The starting design is a 69-residue helical minibinder that lays its first two helices across a largely helical surface of its target, a TetR-family transcriptional regulator from Akkermansia. All structures and binding outcomes here come from computation, not experiment.

Target sequence: MPKRKSTREHLLNTGAMIVGESGLRALTVRGLSLRAGTNTGSFVYHFGNREAFLTELLERWYEPLFTGIRTHANIHLPAFEKLEAILGDVMEFLLRHGQFIAQLVLDALAGEQAAIRFISGIHTRHPLVLLETIREAQQEGSVLMGDPMNILIYLVCCGGAPFILSGQLQVHDPKAARPVLDLLGSILNDPESARQRMTWALRGIRRV

Starting binder: SPAAERSFRRFLRSLRRLLRRARERGESEGTVALKTRIAAGLALLYPYFALDNPERQRAFERSARRQLS

This is the structural model for those sequences.
Amino acid sequence: MPKRKSTREHLLNTGAMIVGESGLRALTVRGLSLRAGTNTGSFVYHFGNREAFLTELLERWYEPLFTGIRTHANIHLPAFEKLEAILGDVMEFLLRHGQFIAQLVLDALAGEQAAIRFISGIHTRHPLVLLETIREAQQEGSVLMGDPMNILIYLVCCGGAPFILSGQLQVHDPKAARPVLDLLGSILNDPESARQRMTWALRGIRRV
Amino acid sequence: SPAAERSFRRFLRSLRRLLRRARERGESEGTVALKTRIAAGLALLYPYFALDNPERQRAFERSARRQLS
Repeated sequence: MPKRKSTREHLLNTGAMIVGESGLRALTVRGLSLRAGTNTGSFVYHFGNREAFLTELLERWYEPLFTGIRTHANIHLPAFEKLEAILGDVMEFLLRHGQFIAQLVLDALAGEQAAIRFISGIHTRHPLVLLETIREAQQEGSVLMGDPMNILIYLVCCGGAPFILSGQLQVHDPKAARPVLDLLGSILNDPESARQRMTWALRGIRRV
Repeated sequence: SPAAERSFRRFLRSLRRLLRRARERGESEGTVALKTRIAAGLALLYPYFALDNPERQRAFERSARRQLS
């Protein structure tokens, strides 16, 4: 129904604002419905329950990254070039969403079921595509032989881990972390520094 | 997968238990905040490294006990 799709989208947009401001644990069906100007019956009709709603919000939030990764994986290019493009998308996502990711982990630690379910399935998402692309590059002779998981760990440590660390420091206790963030934070969060680290890391595993 | 989710839930319960014990020991708010950051880091890394490997699962448990106790 067009009207119900419009109401459905309004609830999702309102929920995204609440979750982005205050994390998953701040979202209640009553609070969401009040802020959206709808009744709780409308919420139940469209989503069923809070956990299903939060699950859909997280999938919607993640979808742009996964769509971009699939696009790169399906282009007819050498696997090393696909690997570079996919890693670029992942690094940009981590840069943009590092603070939300840090909050999502805190929500999971606090017992939020939608966060736990989403995080527990992460290994079947972009990490799986990266592993497959690394293996393809090894078969083509463009990436060094070795355990593809170990290569993925190396790449994550060089590129993504600094953004997650910075996001954790900002979420947990910015005052206690302020001296470390002042000293290292500009480098940790700088897109040009991150791209440089990734370029060096990719050169390090290149075989040709 | 259901097994991966159960494993992660169990690890998260272990982390919560260790943080609760730190509070019960009367550790300062600053120390508990630091330990919470360490726990969050372990929770973030667990799905990447441990979900399909029992030995790595045990290594994460040992690390959590060492750092949060």

On binder helix 1, Phe8, Leu12 and Leu15 cover a hydrophobic patch made of target Ala108, Leu109, Ile116 and Ile119. Around it, binder Glu5 forms a salt bridge with target Arg117, while binder Arg9 and Arg16 hydrogen-bond to target Gln113 and the backbone of target Leu109, respectively. Binder helix 2 runs from target His172 past Val105 toward Pro127 and Ile153, and Leu51 in the following binder loop rests on target His123.

Every replacement is made in the binder, and each design is compared with the baseline, meaning the best design up to that point.

With p.Leu12Tyr, predicted affinity falls sharply. Binder Leu12 sits against target Ala108, Leu109 and Ile116. Tyrosine loses Leu109, and the neighboring binder Phe8 comes away from target Ile116. A larger, more polar ring probably fits this patch poorly, and a new salt bridge from binder Arg56 to target Asp147 does not make up for it. Leucine stays.

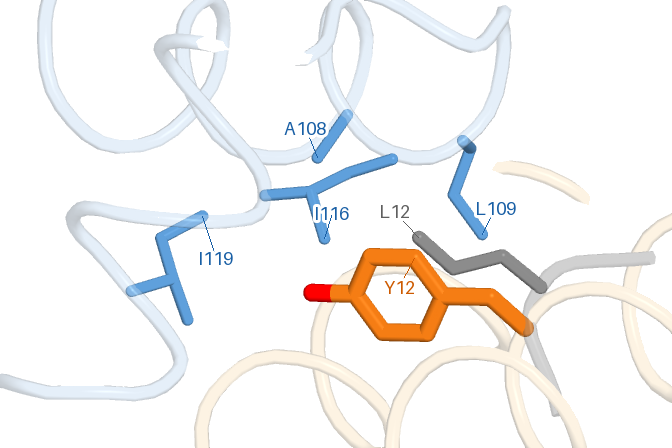
Binder p.Leu12Tyr, with the old side chain in gray, the new one in orange, and target Ala108, Leu109, Ile116 and Ile119 in blue. In every panel, a dashed line is a polar contact in that particular model; a bond that most other predictions lack is treated as absent in the text.

Looking at p.Arg37His, the computed verdict is neutral. On binder helix 2, arginine leans on target His172, and histidine extends that contact to target Gln168 and Leu169. Touching more residues brings no evident benefit, so the baseline is unchanged.

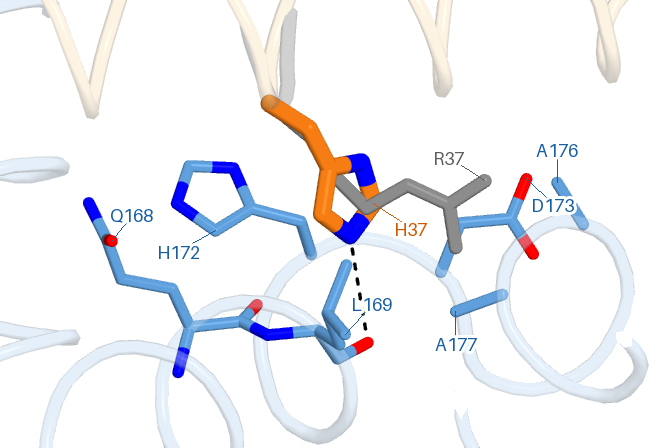
Binder p.Arg37His beside target Gln168, Leu169 and His172.

Variant p.Phe8Trp + p.Arg37Asn is predicted to be strongly affinity-lowering. Binder Trp8 keeps the phenylalanine's partners and adds target Ala108, while binder Asn37 still meets target His172. Elsewhere, the binder's Glu5 salt bridge breaks, and its Pro47 and Tyr48 lose target Ile119 and Ile122, respectively. The bulky indole may disturb how both helices sit, though its effect is not separated from the asparagine's. Neither is kept.

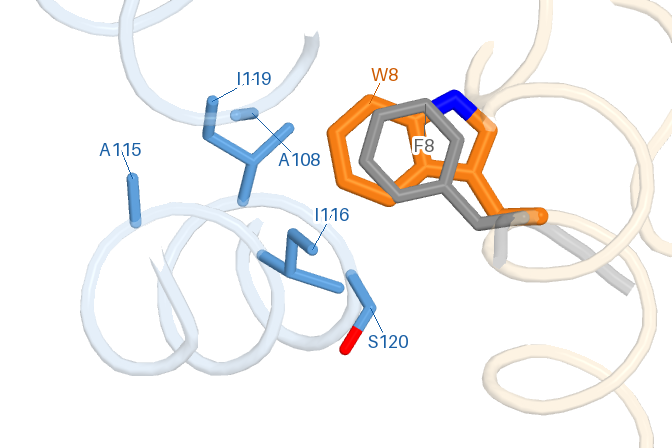
Binder p.Phe8Trp among target Ala108, Ile116, Ile119 and Ser120.

When the binder is modified through p.Arg37Asp, its modelled affinity holds steady. Aspartate keeps the contact with target His172 and adds a hydrogen bond to it. That even a charge reversal matters so little suggests this site does not depend on a positive side chain. The baseline keeps arginine.

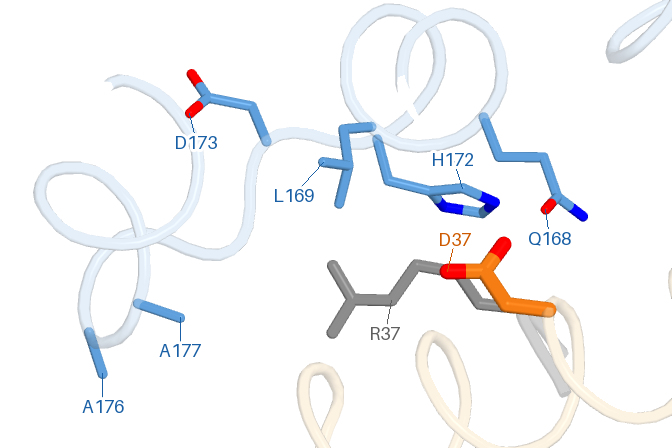
Binder p.Arg37Asp near target Gln168, His172 and Asp173.

For p.Arg16Tyr + p.Leu51His, the predicted verdict is unfavorable. Binder Arg16 lies against target Leu109 and hydrogen-bonds to its backbone, whereas tyrosine only grazes that residue. Binder His51 meets target His123 as leucine does, and binder Pro47 picks up target Ser120. The lost backbone bond is a plausible cause, but the histidine could contribute too. Both are dropped.

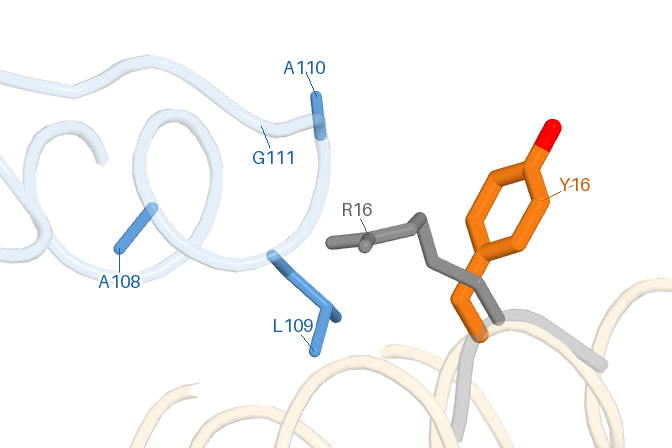
Binder p.Arg16Tyr with target Ala108, Leu109, Ala110 and Gly111.

Variant p.Arg37Phe + p.Tyr48Leu is computed to be affinity-enhancing. Binder position 37 trades target His172 for Leu165, Gln168 and Leu169, a mostly nonpolar setting that suits a phenyl ring. Further along helix 2, binder Leu48 keeps target Pro127 but gives up the tyrosine's contact with target Ile122. Binder Arg9 also moves away from the like charge of target Arg117, while binder Glu5 loses target Ser120. Either replacement could be responsible, and both enter the baseline.

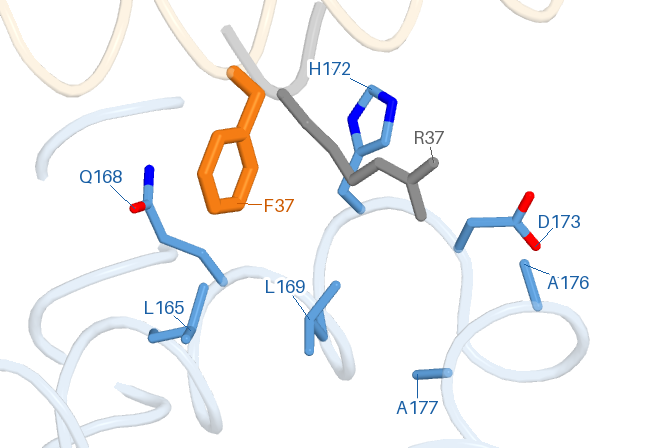
Binder p.Arg37Phe alongside target Leu165, Gln168, Leu169 and His172.

With p.Ala40Leu, expected affinity stays about level. Binder Ala40, on helix 2, only brushes the target, while leucine reaches target Val105, Leu106, Leu109 and His172. There is evidently room for a larger hydrophobe, but the contacts do not explain why filling it earns nothing. Alanine remains.

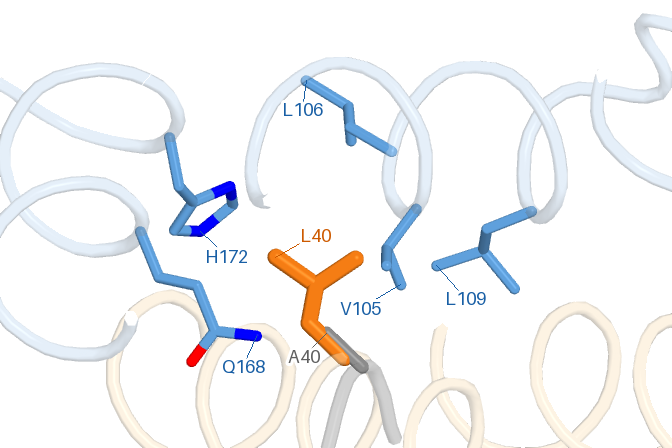
Binder p.Ala40Leu facing target Val105, Leu106, Leu109 and His172.

Looking at p.Leu19Gln + p.Phe49Arg, the modelled verdict is strongly unfavorable. In the baseline, binder Leu19 skims target Leu109, and binder Phe49 rests on target Met149 and Ile153. Neither new side chain finds a lasting partner, the binder shifts, and its Thr36 leaves target His172. Offering a charge to that nonpolar patch is a likely problem, although losing leucine from helix 1 may also matter. The pair is discarded.

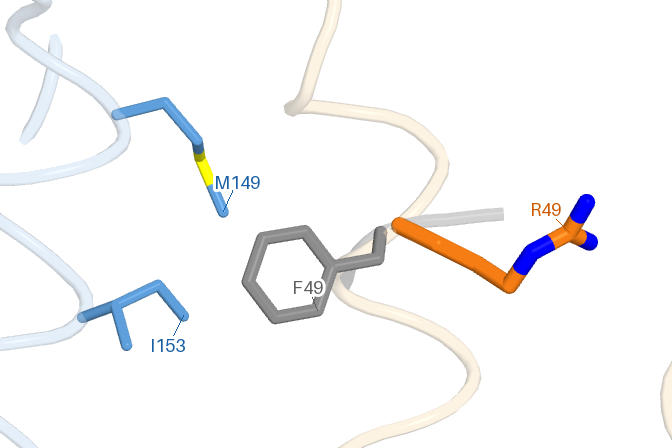
Binder p.Phe49Arg with target Met149 and Ile153.

Variant p.Arg16Gln + p.Leu48Arg is predicted to lower affinity greatly. In the baseline, binder Arg16 holds the backbone of target Leu109 and touches target Ala110, and binder Leu48 covers target Pro127. The variant cannot be placed reliably on the target, so its contacts are unknown. Glutamine may be too short for the backbone bond, and arginine may be unwelcome beside the nonpolar proline. Neither goes forward.

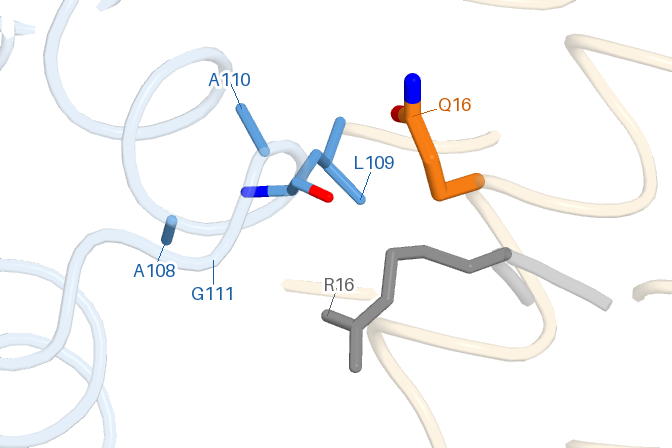
Binder p.Arg16Gln and target Ala108, Leu109, Ala110 and Gly111.

Changing the binder through p.Phe37Trp + p.Phe49Ile leaves its computed affinity steady. Binder Trp37 adds target His172 to the phenylalanine's contacts, binder Ile49 retains target Ile153 but not Met149, and binder Pro47 gains target Ile122. Position 49 seems to accept another hydrophobe, unless a gain and a loss are cancelling. The baseline stands.

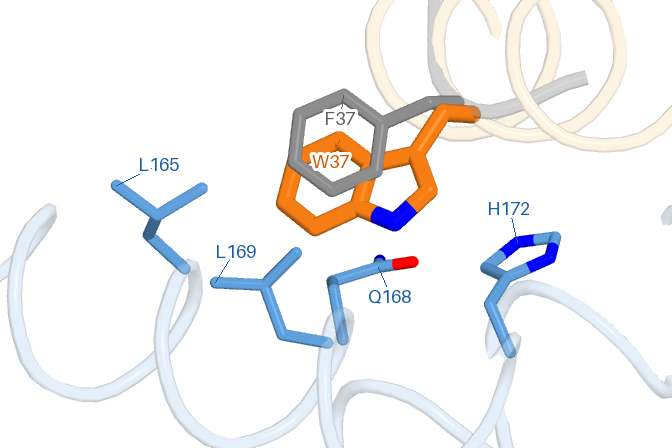
Binder p.Phe37Trp beside target Leu165, Gln168, Leu169 and His172.

For p.Val32Ile + p.Phe37Arg, the expected verdict is neutral. Binder position 32 has no persistent target contact with either side chain. Binder Arg37 returns to target His172, abandoning the phenylalanine's patch, and binder Arg9 is again close to target Arg117. The design is not adopted, but it hints that the earlier gain owes more to binder Leu48 than to Phe37.

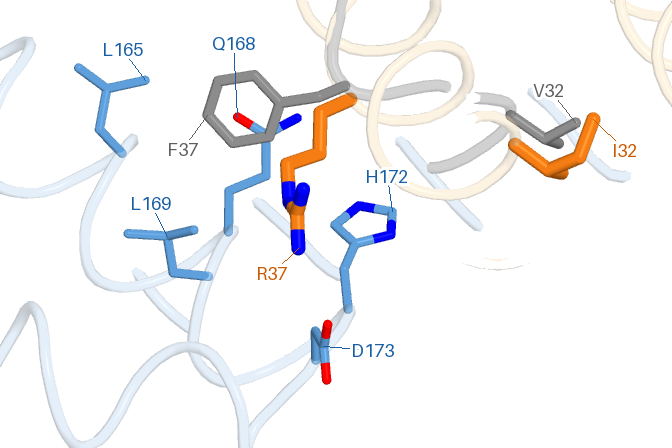
Binder p.Val32Ile + p.Phe37Arg, with target Leu165, Gln168, Leu169 and His172.

Variant p.Leu44Gln is modelled as affinity-preserving. Binder Leu44, on helix 2, touches target Val105. Glutamine keeps that contact, adds target Ile164 and hydrogen-bonds to target Gln168. Meanwhile binder Thr36, Phe37 and Leu48 lose target His172, Leu165 and Pro127, respectively, so looser packing along the helix may offset the new bond. Leucine is retained.

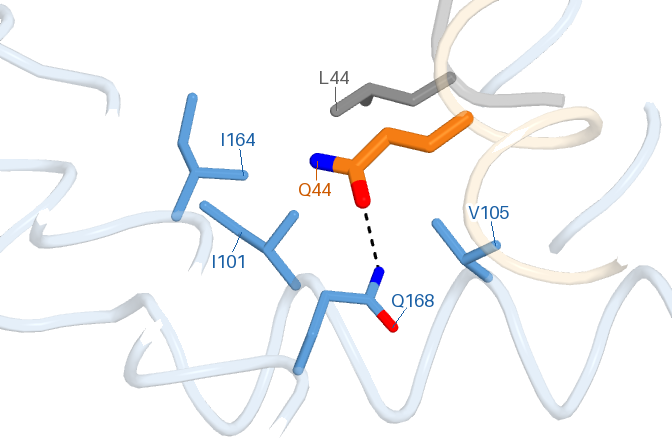
Binder p.Leu44Gln among target Ile101, Val105, Ile164 and Gln168.

With p.Leu51Tyr, predicted affinity rises. In the binder loop, leucine touches target Ser120 and His123, and tyrosine keeps only His123. Elsewhere, binder Glu5 regains target Ser120 and binder Pro47 gains target Ile122, although binder Arg9 nears target Arg117. An aromatic ring may pair better with the histidine and help seat the rest of the interface. Tyr51 joins the baseline.

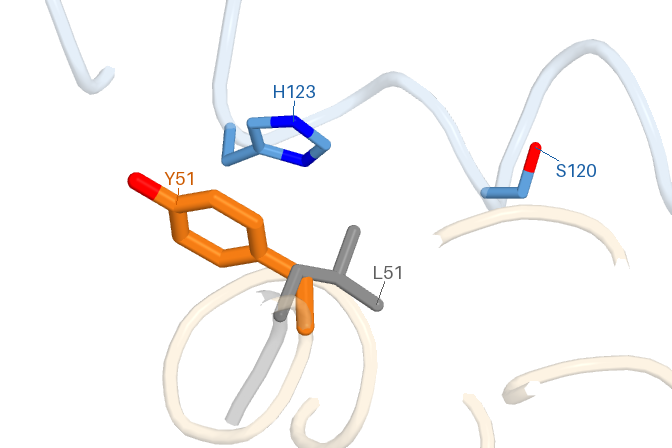
Binder p.Leu51Tyr next to target Ser120 and His123.

Looking at p.Glu5Ser, the computed verdict is strongly unfavorable. Binder Glu5 lies against target Arg117 and Ser120 and pairs with the arginine's charge. Serine, short and neutral, hardly reaches Ser120 and loses Arg117 altogether. The loss belongs to this one position, and probably reflects both reach and charge. Glutamate stays.

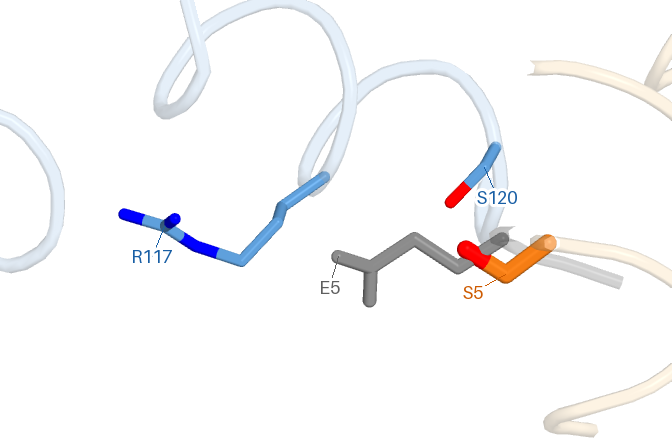
Binder p.Glu5Ser with target Arg117 and Ser120.

Variant p.Phe8Gln + p.Ala33Met is expected to be severely affinity-lowering. Binder Gln8 keeps target Ser120 but loses Ile116 and Ile119, both of which the phenyl ring covers. On helix 2, binder Met33 makes fuller contact with target His172 than alanine does. Uncovering the isoleucines is the likelier cause, though the two replacements are not tested apart. Both are rejected.

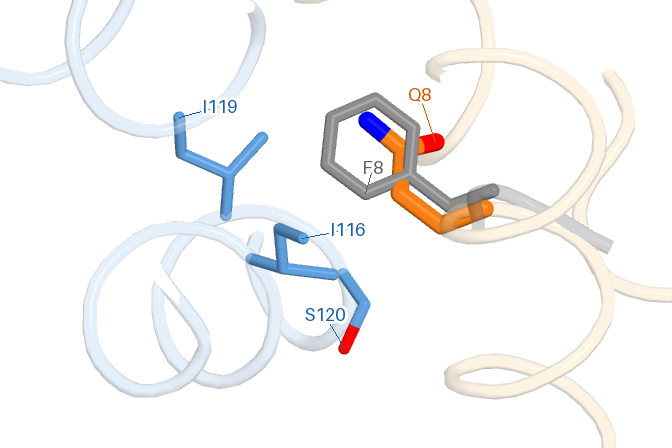
Binder p.Phe8Gln facing target Ile116, Ile119 and Ser120.

When the binder is modified through p.Phe37Arg + p.Pro47Ala, its modelled affinity rises. Binder position 37 swaps target Leu165 and Gln168 for His172. Binder Ala47 keeps target Ile119, without the proline's contacts to target Ser120 and Ile122 or its backbone hydrogen bond to target His123. Binder Ala40 now settles onto target Val105 and Leu106, and binder Leu48 onto target Ile122, while binder Glu5, Leu12 and Thr36 lose some packing. Removing a proline may let helix 2 sit more comfortably, an inference supported by the earlier neutral design that restores Arg37, though Ala47 is never tested alone. Both are carried forward.

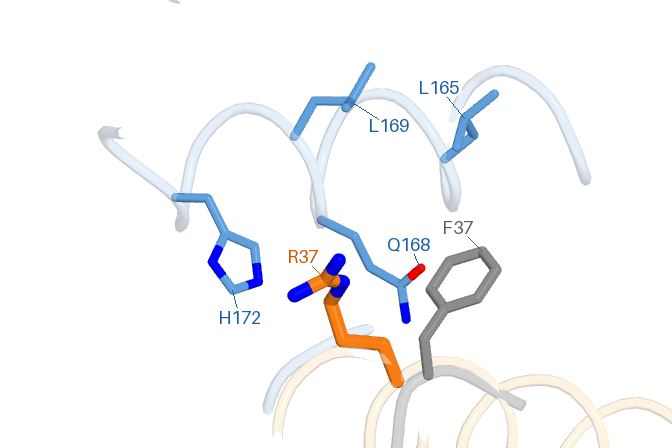
Binder p.Phe37Arg near target Leu165, Gln168, Leu169 and His172.

For p.Phe8Tyr, the predicted verdict is neutral. Tyrosine covers target Ile116, Ile119 and Ser120 just as phenylalanine does, while binder Ala40 loses target Val105. The six-membered ring appears to do the work, with the hydroxyl merely tolerated. Phenylalanine remains.

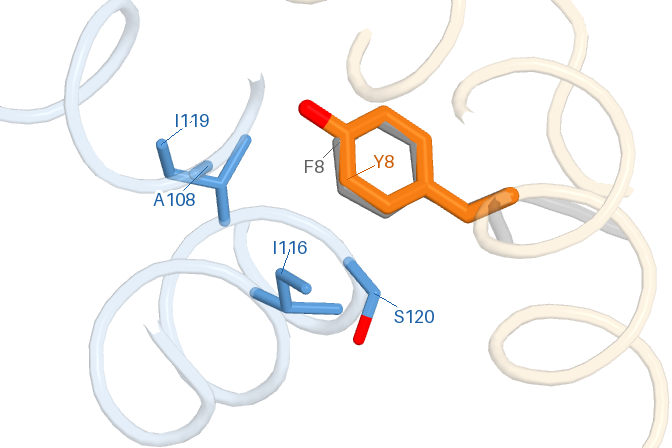
Binder p.Phe8Tyr among target Ala108, Ile116, Ile119 and Ser120.

The best design overall is therefore p.Pro47Ala + p.Tyr48Leu + p.Leu51Tyr, with binder position 37 back at its original arginine. It is predicted to bind far better than the start, and its interface is modelled with confidence.

Final binder: SPAAERSFRRFLRSLRRLLRRARERGESEGTVALKTRIAAGLALLYALFAYDNPERQRAFERSARRQLS

All three lasting replacements cluster where helix 2 runs into the loop. In this model, binder Phe49 lies against target Met149, Leu152, Ile153 and Val156, and binder Tyr51 spans target His123 and Met149. Binder Arg56, on helix 3, forms a salt bridge with target Asp147.

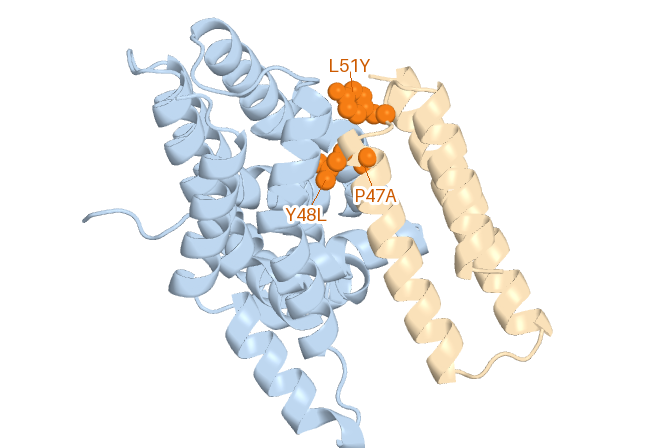
The whole final complex, with the target in pale blue, the binder in pale orange and the side chains that differ from the start as orange spheres.

Against this target, the predictions favor a binder helix 1 with a closely fitted hydrophobic center: phenylalanine or tyrosine at 8 and leucine at 12, covering target Leu109, Ile116 and Ile119. They also favor long, charged side chains on either side, namely Arg16 for the backbone of target Leu109 and Glu5 near target Arg117 and Ser120, although the final model retains only the glutamate's Ser120 contact. Further along the binder, they favor alanine at 47, leucine at 48, a hydrophobe at 49 for the patch around target Ile153, and tyrosine at 51 against target His123.

Binder position 37 accepts varied chemistry, and leucine at 40 or glutamine at 44 adds local contacts without a predicted gain. The predictions argue most directly against tyrosine at 12 and serine at 5. On the less certain evidence of paired replacements, they also discourage tryptophan or glutamine at 8, giving up Arg16, and putting arginine at 48 or 49, where the target offers a nonpolar surface.